The starting design is an 80-residue, largely helical minibinder, and its target is a CBS domain-containing protein from Rhodocyclales. The model cannot place this binder on the target with confidence, so it begins with no dependable contacts. Every structure and binding outcome here is computed, not measured.

Target sequence: MPDRPVEKVIEKKPFVMVPSDLSVCDAACRLKEQRDEGAVLVVEKGILVGICTERDIVFKVVATGCDPAATQVAEIMTAEPVTITADKPFAHALHMMFEGGFRHVPVVNDAGEPIGLVSARDALGLDVLHFEEDLLLREGLSEVM

Starting binder: HHHYNFKFESPELEREFLELFRRIAAAGSDEEVKAVLLEFKSNLADDDFVFIAAMSLYVLPEEGNEESYERALRMSREVQ

A model of the two together, with the target as the first chain:
Amino acid sequence: MPDRPVEKVIEKKPFVMVPSDLSVCDAACRLKEQRDEGAVLVVEKGILVGICTERDIVFKVVATGCDPAATQVAEIMTAEPVTITADKPFAHALHMMFEGGFRHVPVVNDAGEPIGLVSARDALGLDVLHFEEDLLLREGLSEVM
Amino acid sequence: HHHYNFKFESPELEREFLELFRRIAAAGSDEEVKAVLLEFKSNLADDDFVFIAAMSLYVLPEEGNEESYERALRMSREVQ
Repeated sequence: MPDRPVEKVIEKKPFVMVPSDLSVCDAACRLKEQRDEGAVLVVEKGILVGICTERDIVFKVVATGCDPAATQVAEIMTAEPVTITADKPFAHALHMMFEGGFRHVPVVNDAGEPIGLVSARDALGLDVLHFEEDLLLREGLSEVM
Repeated sequence: HHHYNFKFESPELEREFLELFRRIAAAGSDEEVKAVLLEFKSNLADDDFVFIAAMSLYVLPEEGNEESYERALRMSREVQ
């Protein structure tokens, strides 16, 4: 899994881009529609300028009592985030997350345009999503019927 | 022992990561690793579990963890 190129991780994975002046309220609506993403990429003139996560919204807007309709994503985003290119191993992105303490890494092309988003959840993809099911199936064969 | 260049949002999350890592490193079988992961999954918010599990399984400290990393890779391939 982690030795795959980033290209393969993002190939069929949707991601969300928003302008820097979008309200946090509208960004939250975009995240609700794309529940598996957990983050939006902030762009200006097609170039990545930041990332805004669900955690950013909770901790920087909701927990502080700011009005989400009156706050722009650029005010709370992580500006100039660490990025990776699609040709790199996905394991490289995981090391970036480990060292930096972040959970998402934008994927950009050579021009700085976003082409995807990878996350710690992608490391746990089908393998981890089925992990609980595998254990329940083993225990179920001994208990259920 | 090792110092990790790792930024945690809380001391509680750091403690959970270190505990999960220690238990995975000490596990003698893939079944024990899976049982440890499921225990942590049930006790943490989904987002927190995903982060510490991914870091513990796939981002290894250099010292003493090569076998654990290879085990985690093997387990990730066995889910079919």

Each step alters the best design so far and is compared with it. Residues belong to the binder unless marked as the target's.

## Step 1: Asp47

Asp47 to Asn removes a negative charge from helix 3, at a position with no known partner. Our model suggests that this hinders recognition of the target. The binder remains unplaced, so contacts cannot explain the loss.

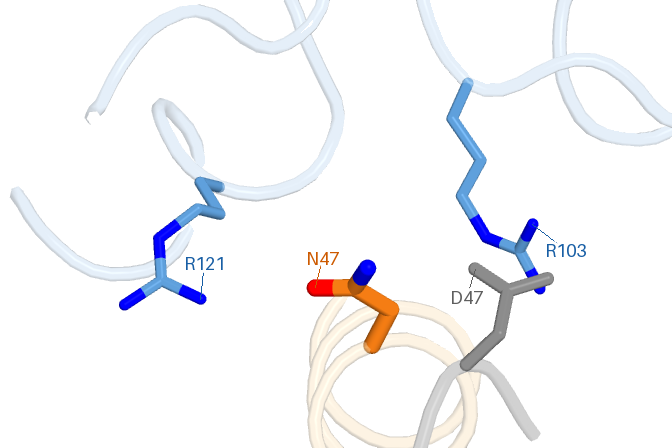
Asp47 to Asn near target Arg103 and Arg121, with the old side chain gray, the new one orange and target residues blue. These views use one predicted model apiece and draw its polar contacts as dashes; the discussion ignores those that don't recur across predictions.

## Step 2: Lys41

Lys41 to Met replaces a charged side chain in helix 2, also without established contacts, with a hydrophobic one. If this substitution were made, predicted binding would be compromised. No reliable pose emerges to show why.

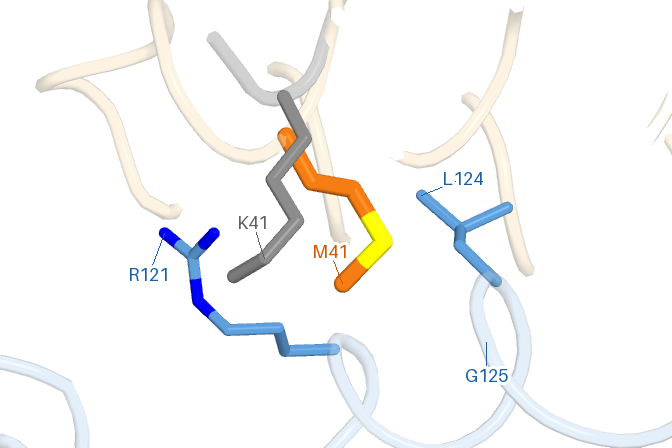
Lys41 to Met, with target Arg121, Leu124 and Gly125.

## Step 3: Asn5

Asn5 to Arg lengthens a residue of the N-terminal loop that has no defined contacts. The variant and the best design so far are expected to bind about equally. Arg5 only grazes target Glu99, apparently too lightly for the opposite charges to help, and is not kept.

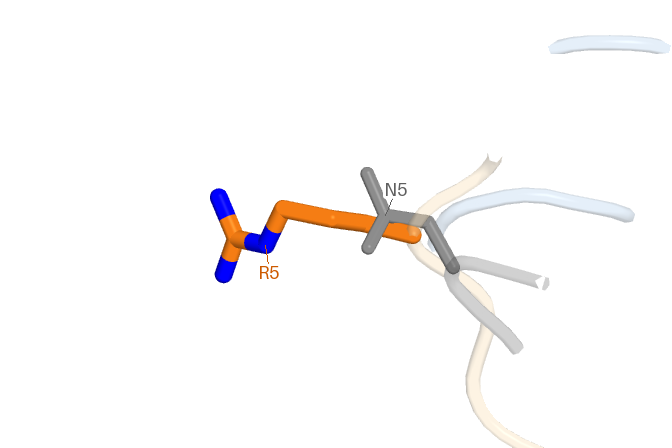
Asn5 to Arg, with no target residue close enough to draw.

## Step 4: Glu9, Val33, Leu37 and Phe51

Glu9 to Asp in the loop joins Val33 to Ile and Leu37 to Glu in helix 2, and Phe51 to Met in helix 3. None has a known partner. Our model suggests that the combination hinders recognition. The pose stays uncertain, and no single substitution can be blamed.

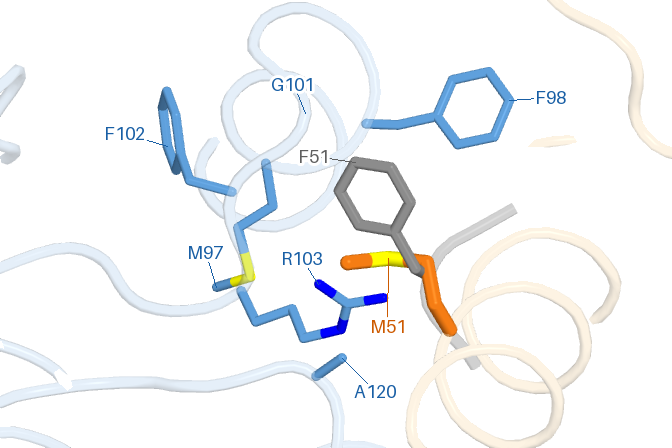
Phe51 to Met, with target residues including Phe98, Gly101 and Arg103.

## Step 5: Tyr4 and Asp48

Tyr4 to Trp enlarges a loop aromatic, while Asp48 to Ile trades an acid in helix 3 for a hydrocarbon. Neither original has a dependable contact. With both made, modelled binding would probably suffer. The variant finds no convincing pose either, leaving the cause open.

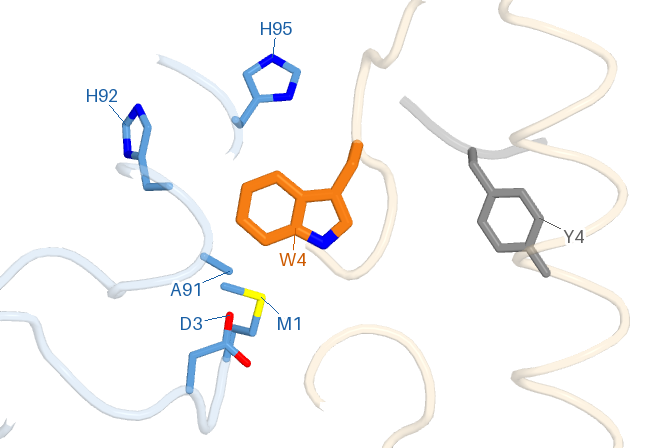
Tyr4 to Trp, with target residues including Ala91, His92 and His95.

## Step 6: Asn5

Asn5 to Gly strips the side chain from this loop position, which still has no assigned partner. Predicted binding is about the same, and the placement remains doubtful. Since neither Arg nor Gly matters much, this side chain seems to contribute little, and Asn5 stays.

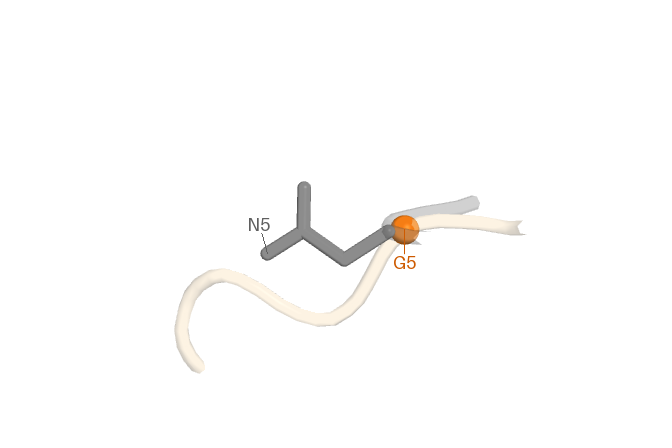
Asn5 to Gly, with no target residue within drawing range.

## Step 7: Glu9, Leu37, Asp48 and Met55

Glu9 to Gln and Asp48 to Ser remove acids, Met55 to Glu adds one to helix 3, and Leu37 to Ile reshapes a side chain in helix 2. None has established contacts. Our model suggests that the set impairs recognition. Without a trustworthy pose, the effects cannot be separated.

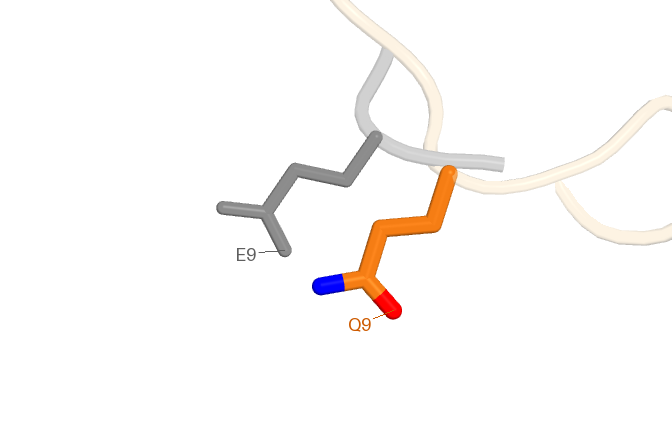
Glu9 to Gln, with no target residue near enough to show.

## Step 8: Arg77 and Val79

Arg77 to Gln and Val79 to Leu alter the end of helix 4, where no contacts are yet defined. With this pair, predicted binding improves, and both are carried forward. The binder now has a credible pose, although neither new residue touches the target consistently. Losing a positive charge or stabilizing the helix might help, but the contacts do not explain the gain.

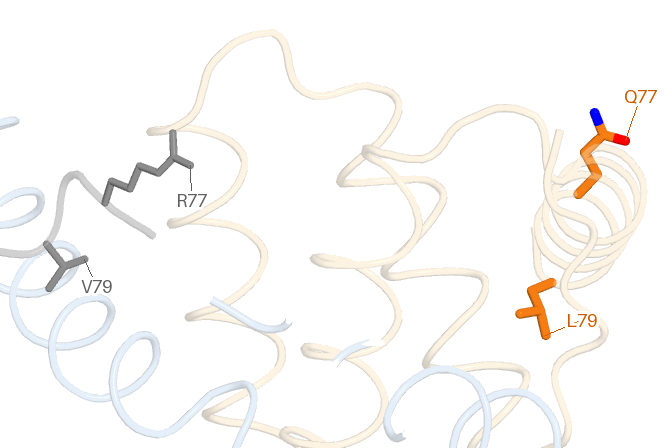
Val79 to Leu and Arg77 to Gln, with no target residue close enough to draw.

## Step 9: Met55

Met55 to Pro changes a helix 3 residue that rests against target Phe98. The variant is expected to bind more weakly than the best design so far. Its pose is no longer reliable. Proline lacks the backbone NH needed within a helix, so it probably distorts helix 3 as well as removing methionine's hydrophobic reach.

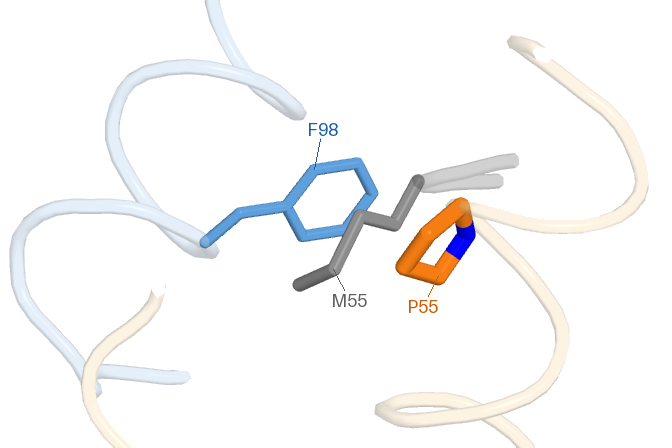
Met55 to Pro beside target Phe98.

## Step 10: Glu9

Glu9 to Asp, now tried alone, shortens a loop residue that lies along target Arg55 and forms salt bridges with it and target Arg103. Our model suggests that this hinders recognition, and the pose becomes uncertain. The charge is unchanged, so reach probably matters: aspartate is one methylene shorter. The earlier sets containing Asp9 or Gln9 are consistent with a need for both length and charge.

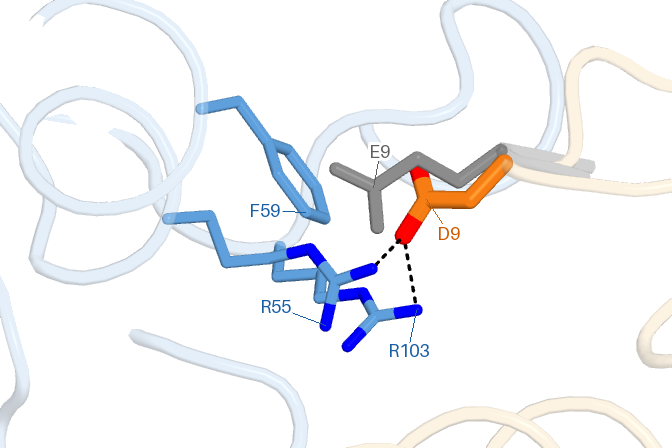
Glu9 to Asp, with target Arg55, Phe59 and Arg103.

## Step 11: Pro61

Pro61 to Phe puts an aromatic ring in helix 3 where the proline makes no lasting contact. With this substitution, predicted binding improves greatly, and Phe61 is kept.

The ring settles against target Pro2, Asp3 and Ala91, and the pose shifts. Tyr4 leaves target His95 and Glu99, giving up a hydrogen bond to the histidine, and meets target Phe98. Phe51 gains target Gly101, and Met55 gains target Met97. The larger side chain probably covers previously unused surface, and removing proline may also relax the helix.

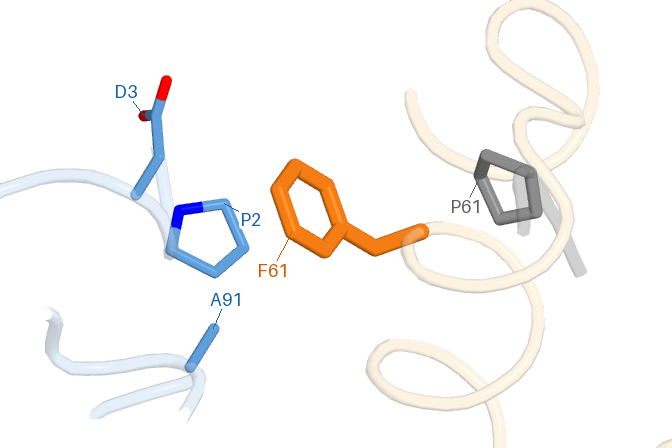
Pro61 to Phe, with target Pro2, Asp3 and Ala91.

## Step 12: Val59

Val59 to Glu puts a charge on a helix 3 residue that touches target Phe98. The two designs are predicted to bind about equally, so Val59 stays.

Glu59 holds no steady contact. Tyr4 and Phe17 also leave target Phe98, but Phe51 and Ala54 move against it, while Lys7 replaces Phe51 at target Gly101. Neighbors seem able to compensate, suggesting that position 59 is peripheral.

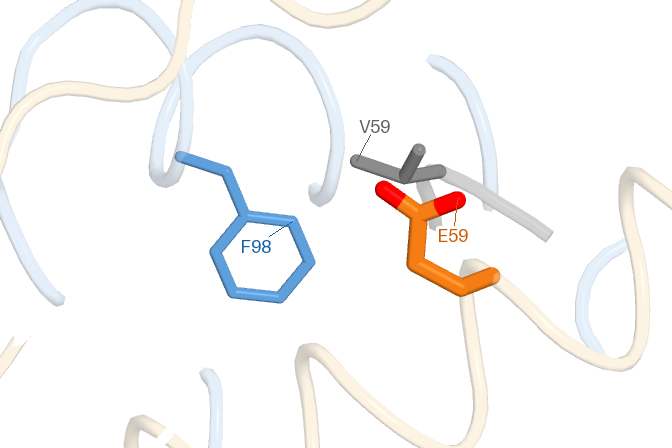
Val59 to Glu beside target Phe98.

## Step 13: Leu13, Asp46, Ala54 and Tyr58

Leu13 to Tyr, in helix 1, alters a residue that just brushes target Arg103. In helix 3, Asp46 to Gly removes a salt bridge to target Arg121, and Ala54 to Leu adds bulk against target Ala120. Tyr58 to Phe changes a ring that lies on target Leu94, His95 and Phe98 and hydrogen-bonds to the histidine.

Our model suggests that together they severely hinder recognition. No dependable pose survives. Crowding at position 54 and the loss of polar anchors are plausible causes, though none is isolated.

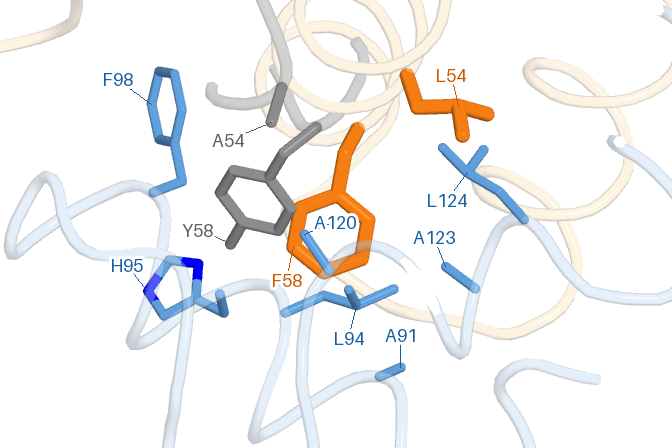
Tyr58 to Phe and Ala54 to Leu, with target residues including His95, Phe98 and Ala120.

## Step 14: Lys7, Leu13, Val59 and Gln77

Lys7 to Ser shortens a loop residue that touches target Gly100 and shares a backbone hydrogen bond with target Phe98. Leu13 to Trp and Val59 to Ile add bulk beside target Arg103 and Phe98, respectively. Gln77 to Lys replaces an amide that now hydrogen-bonds to the backbone of target Leu124.

With all four made, predicted binding would be badly compromised. The model can no longer place the binder. Enlarging Leu13 is common to this step and the previous one, and Lys77 restores a positive charge removed earlier, but both are only suspects.

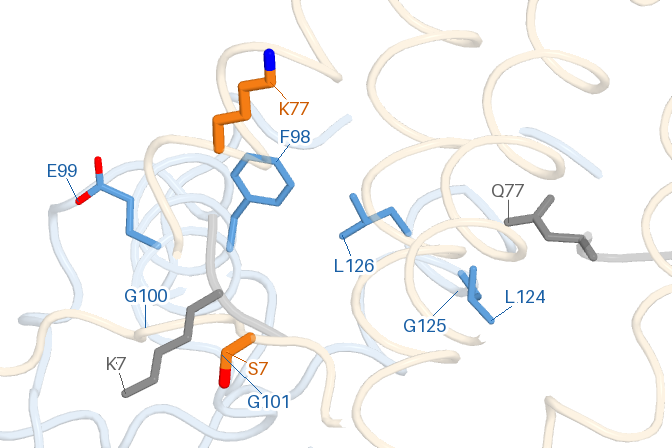
Gln77 to Lys and Lys7 to Ser, with target residues including Phe98, Gly100 and Leu124.

## Step 15: Gln80

Gln80 to Ile makes the terminal residue hydrophobic where it skims target Arg121 and Leu124. The variant is expected to bind about as well as the best design so far, and is not kept.

Ile80 and Ala53 lean on target Leu124, Lys7 reaches target Gly101, and Phe51 meets target Phe98. However, Tyr4 and Phe17 leave that ring, and Asp48 loses its salt bridge to target Arg55. The gains and losses may simply cancel.

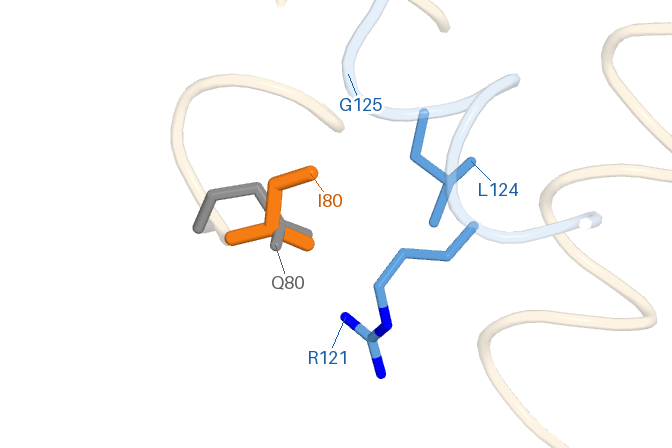
Gln80 to Ile, with target Arg121, Leu124 and Gly125.

## Step 16: His3, Phe51, Phe61 and Leu79

His3 to Asn in the loop and Leu79 back to Val affect residues with no steady contact. Phe51 to Met replaces a ring lying against target Gly101 and Arg103, and Phe61 to Arg replaces the one on target Pro2, Asp3 and Ala91. Our model suggests that the set enhances recognition, and all four are carried forward.

Arg61 lies along target Met1, hydrogen-bonds to the backbone of target Pro2 and forms a salt bridge with target Asp3. Met51 touches target Phe98 and Arg103, while Asn3 and Val79 stay clear. Lys7, Val50 and Ala53 gain target Gly101, Ala120 and Leu124, respectively. Tyr4 and Phe17 release target Phe98, and Asp48 parts from target Arg55.

Arginine's match to the acidic Asp3 is an appealing explanation, but it is not tested alone. Met51 also appeared in the unfavorable set of step 4, so its own value is uncertain.

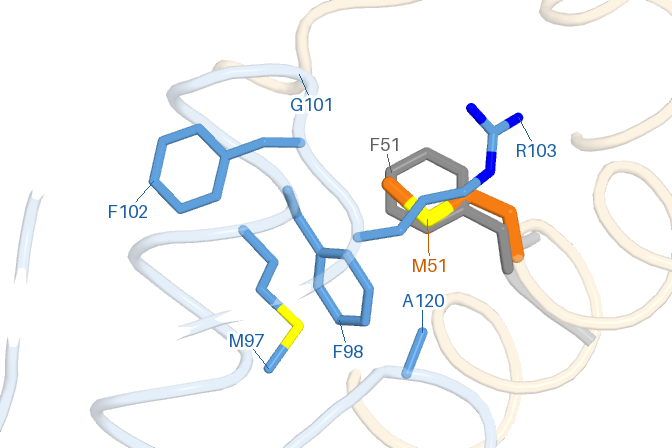
Phe51 to Met, with target residues including Met97, Phe98 and Arg103.

## Step 17: Asp47 and Gln77

Asp47 to Gln neutralizes a residue that forms a salt bridge with target Arg55 and rests on target Arg103. Gln77 to Leu replaces the amide now bonded to the backbone of target Leu126. If both were made, modelled binding would be compromised.

Gln47 still touches target Arg103, but both polar links vanish. Leu77 meets target Val128, Leu73 meets target Asp127, and Arg74 meets target Phe131. These contacts apparently cannot make up the loss. Asn47 alone was also unfavorable, which supports a need for negative charge there.

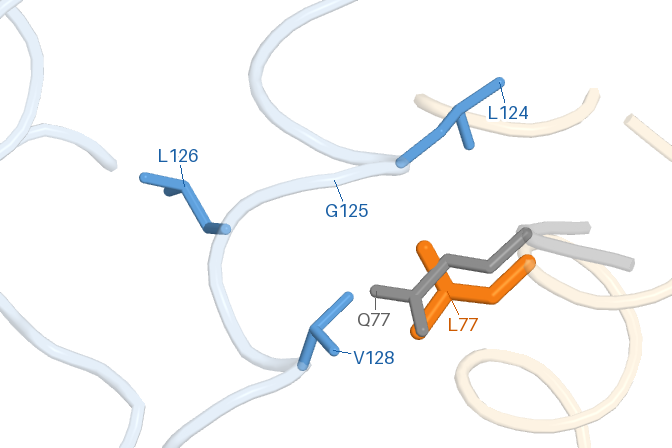
Gln77 to Leu, with target Leu124, Gly125, Leu126 and Val128.

## Step 18: Asp46 and Leu57

Asp46 to Gly removes the partner of target Arg121, and Leu57 to Phe enlarges a helix 3 residue resting on target Leu124. The variant is predicted to bind more weakly.

Gly46 loses contact, while Phe57 keeps it. Ser76 and Gln77 bond to the backbones of target Leu124 and Gly125, respectively, and Gln80 touches target Leu126. Gln77 gives up its bond to that leucine, and Tyr58 no longer rests on target His95. The missing salt bridge, glycine's poor helix propensity or the bulkier ring could each contribute.

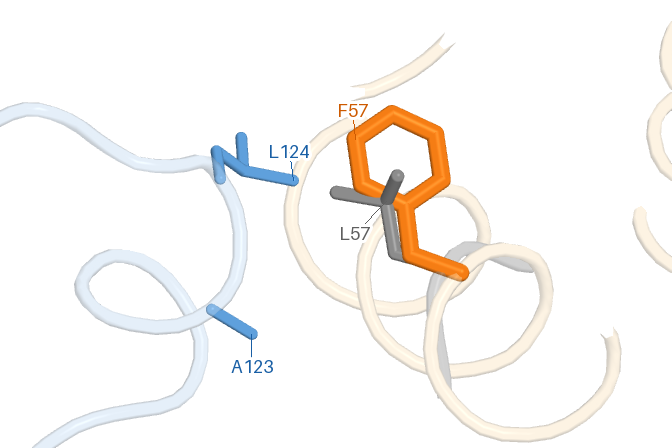
Leu57 to Phe, with target Ala123 and Leu124.

## Step 19: Tyr69

Tyr69 to Ile changes a helix 4 residue that only grazes target Leu126. Our model suggests that this hinders recognition. Ile69 reaches target Phe131, but Arg61 loses its hydrogen bond to target Pro2, and Leu73 leaves target Leu124. Tyrosine may help position helix 4 against helix 3, supporting contacts that other residues make.

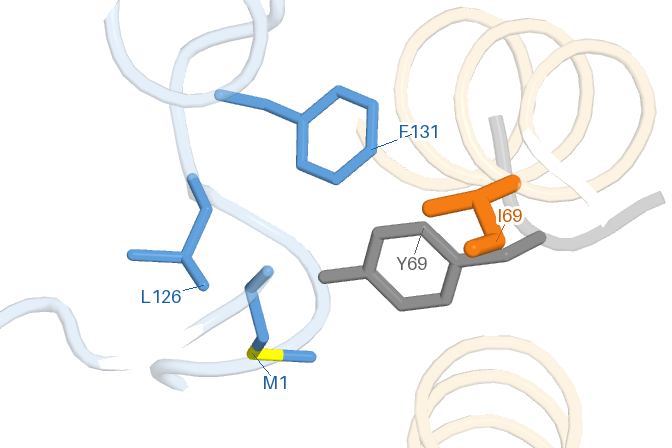
Tyr69 to Ile, with target Met1, Leu126 and Phe131.

## What this target wants from a binder

The best design overall comes from step 16. It differs from the start by His3 to Asn, Phe51 to Met, Pro61 to Arg and Arg77 to Gln, and has a confident modelled interface and far better predicted binding.

Final binder: HHNYNFKFESPELEREFLELFRRIAAAGSDEEVKAVLLEFKSNLADDDFVMIAAMSLYVLREEGNEESYERALRMSQEVQ

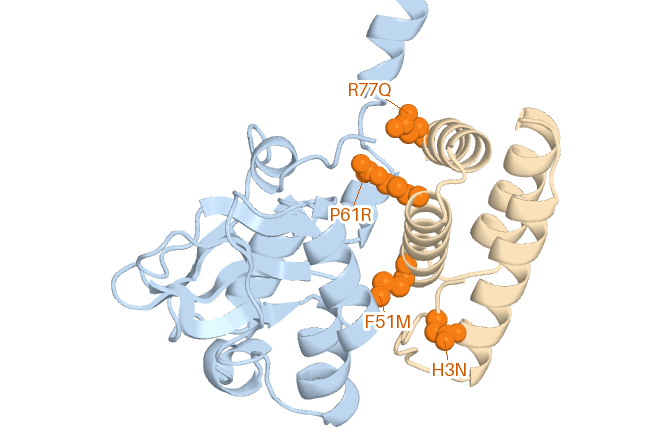
The final complex, with the target pale blue, the binder pale orange and side chains that differ from the start as orange spheres.

The predictions favor a hydrophobic face on helix 3. Met51, Ala54, Met55 and Tyr58 surround target Phe98, joined by Phe6 from the loop, while Lys7 bonds to its backbone. Tyr58 also hydrogen-bonds to target His95. Val50, Ala53, Leu57 and, from helix 4, Leu73 cover target Leu124.

Beside this face, they favor acids opposite the target's arginines. Glu9 reaches target Arg55 and Arg103, while Asp46, Asp47 and Asp48 pair with target Arg121, Arg55 and Arg103, respectively. Position 61 does best with a large side chain reaching the target's N-terminus, either Phe or the Arg of the best design. Position 77 appears to suit a neutral amide that can bond to the target's backbone.

The predictions argue against proline at 55 or 61, shortening Glu9, neutralizing Asp47 and replacing Tyr69 with Ile. Glycine at 46 and extra bulk at 13, 54 or 57 look risky, though they were tried only in combinations. Substitutions tried alone at 5, 59 and 80 make little predicted difference, and a new hydrophobic contact does not seem to pay when it costs an established polar one.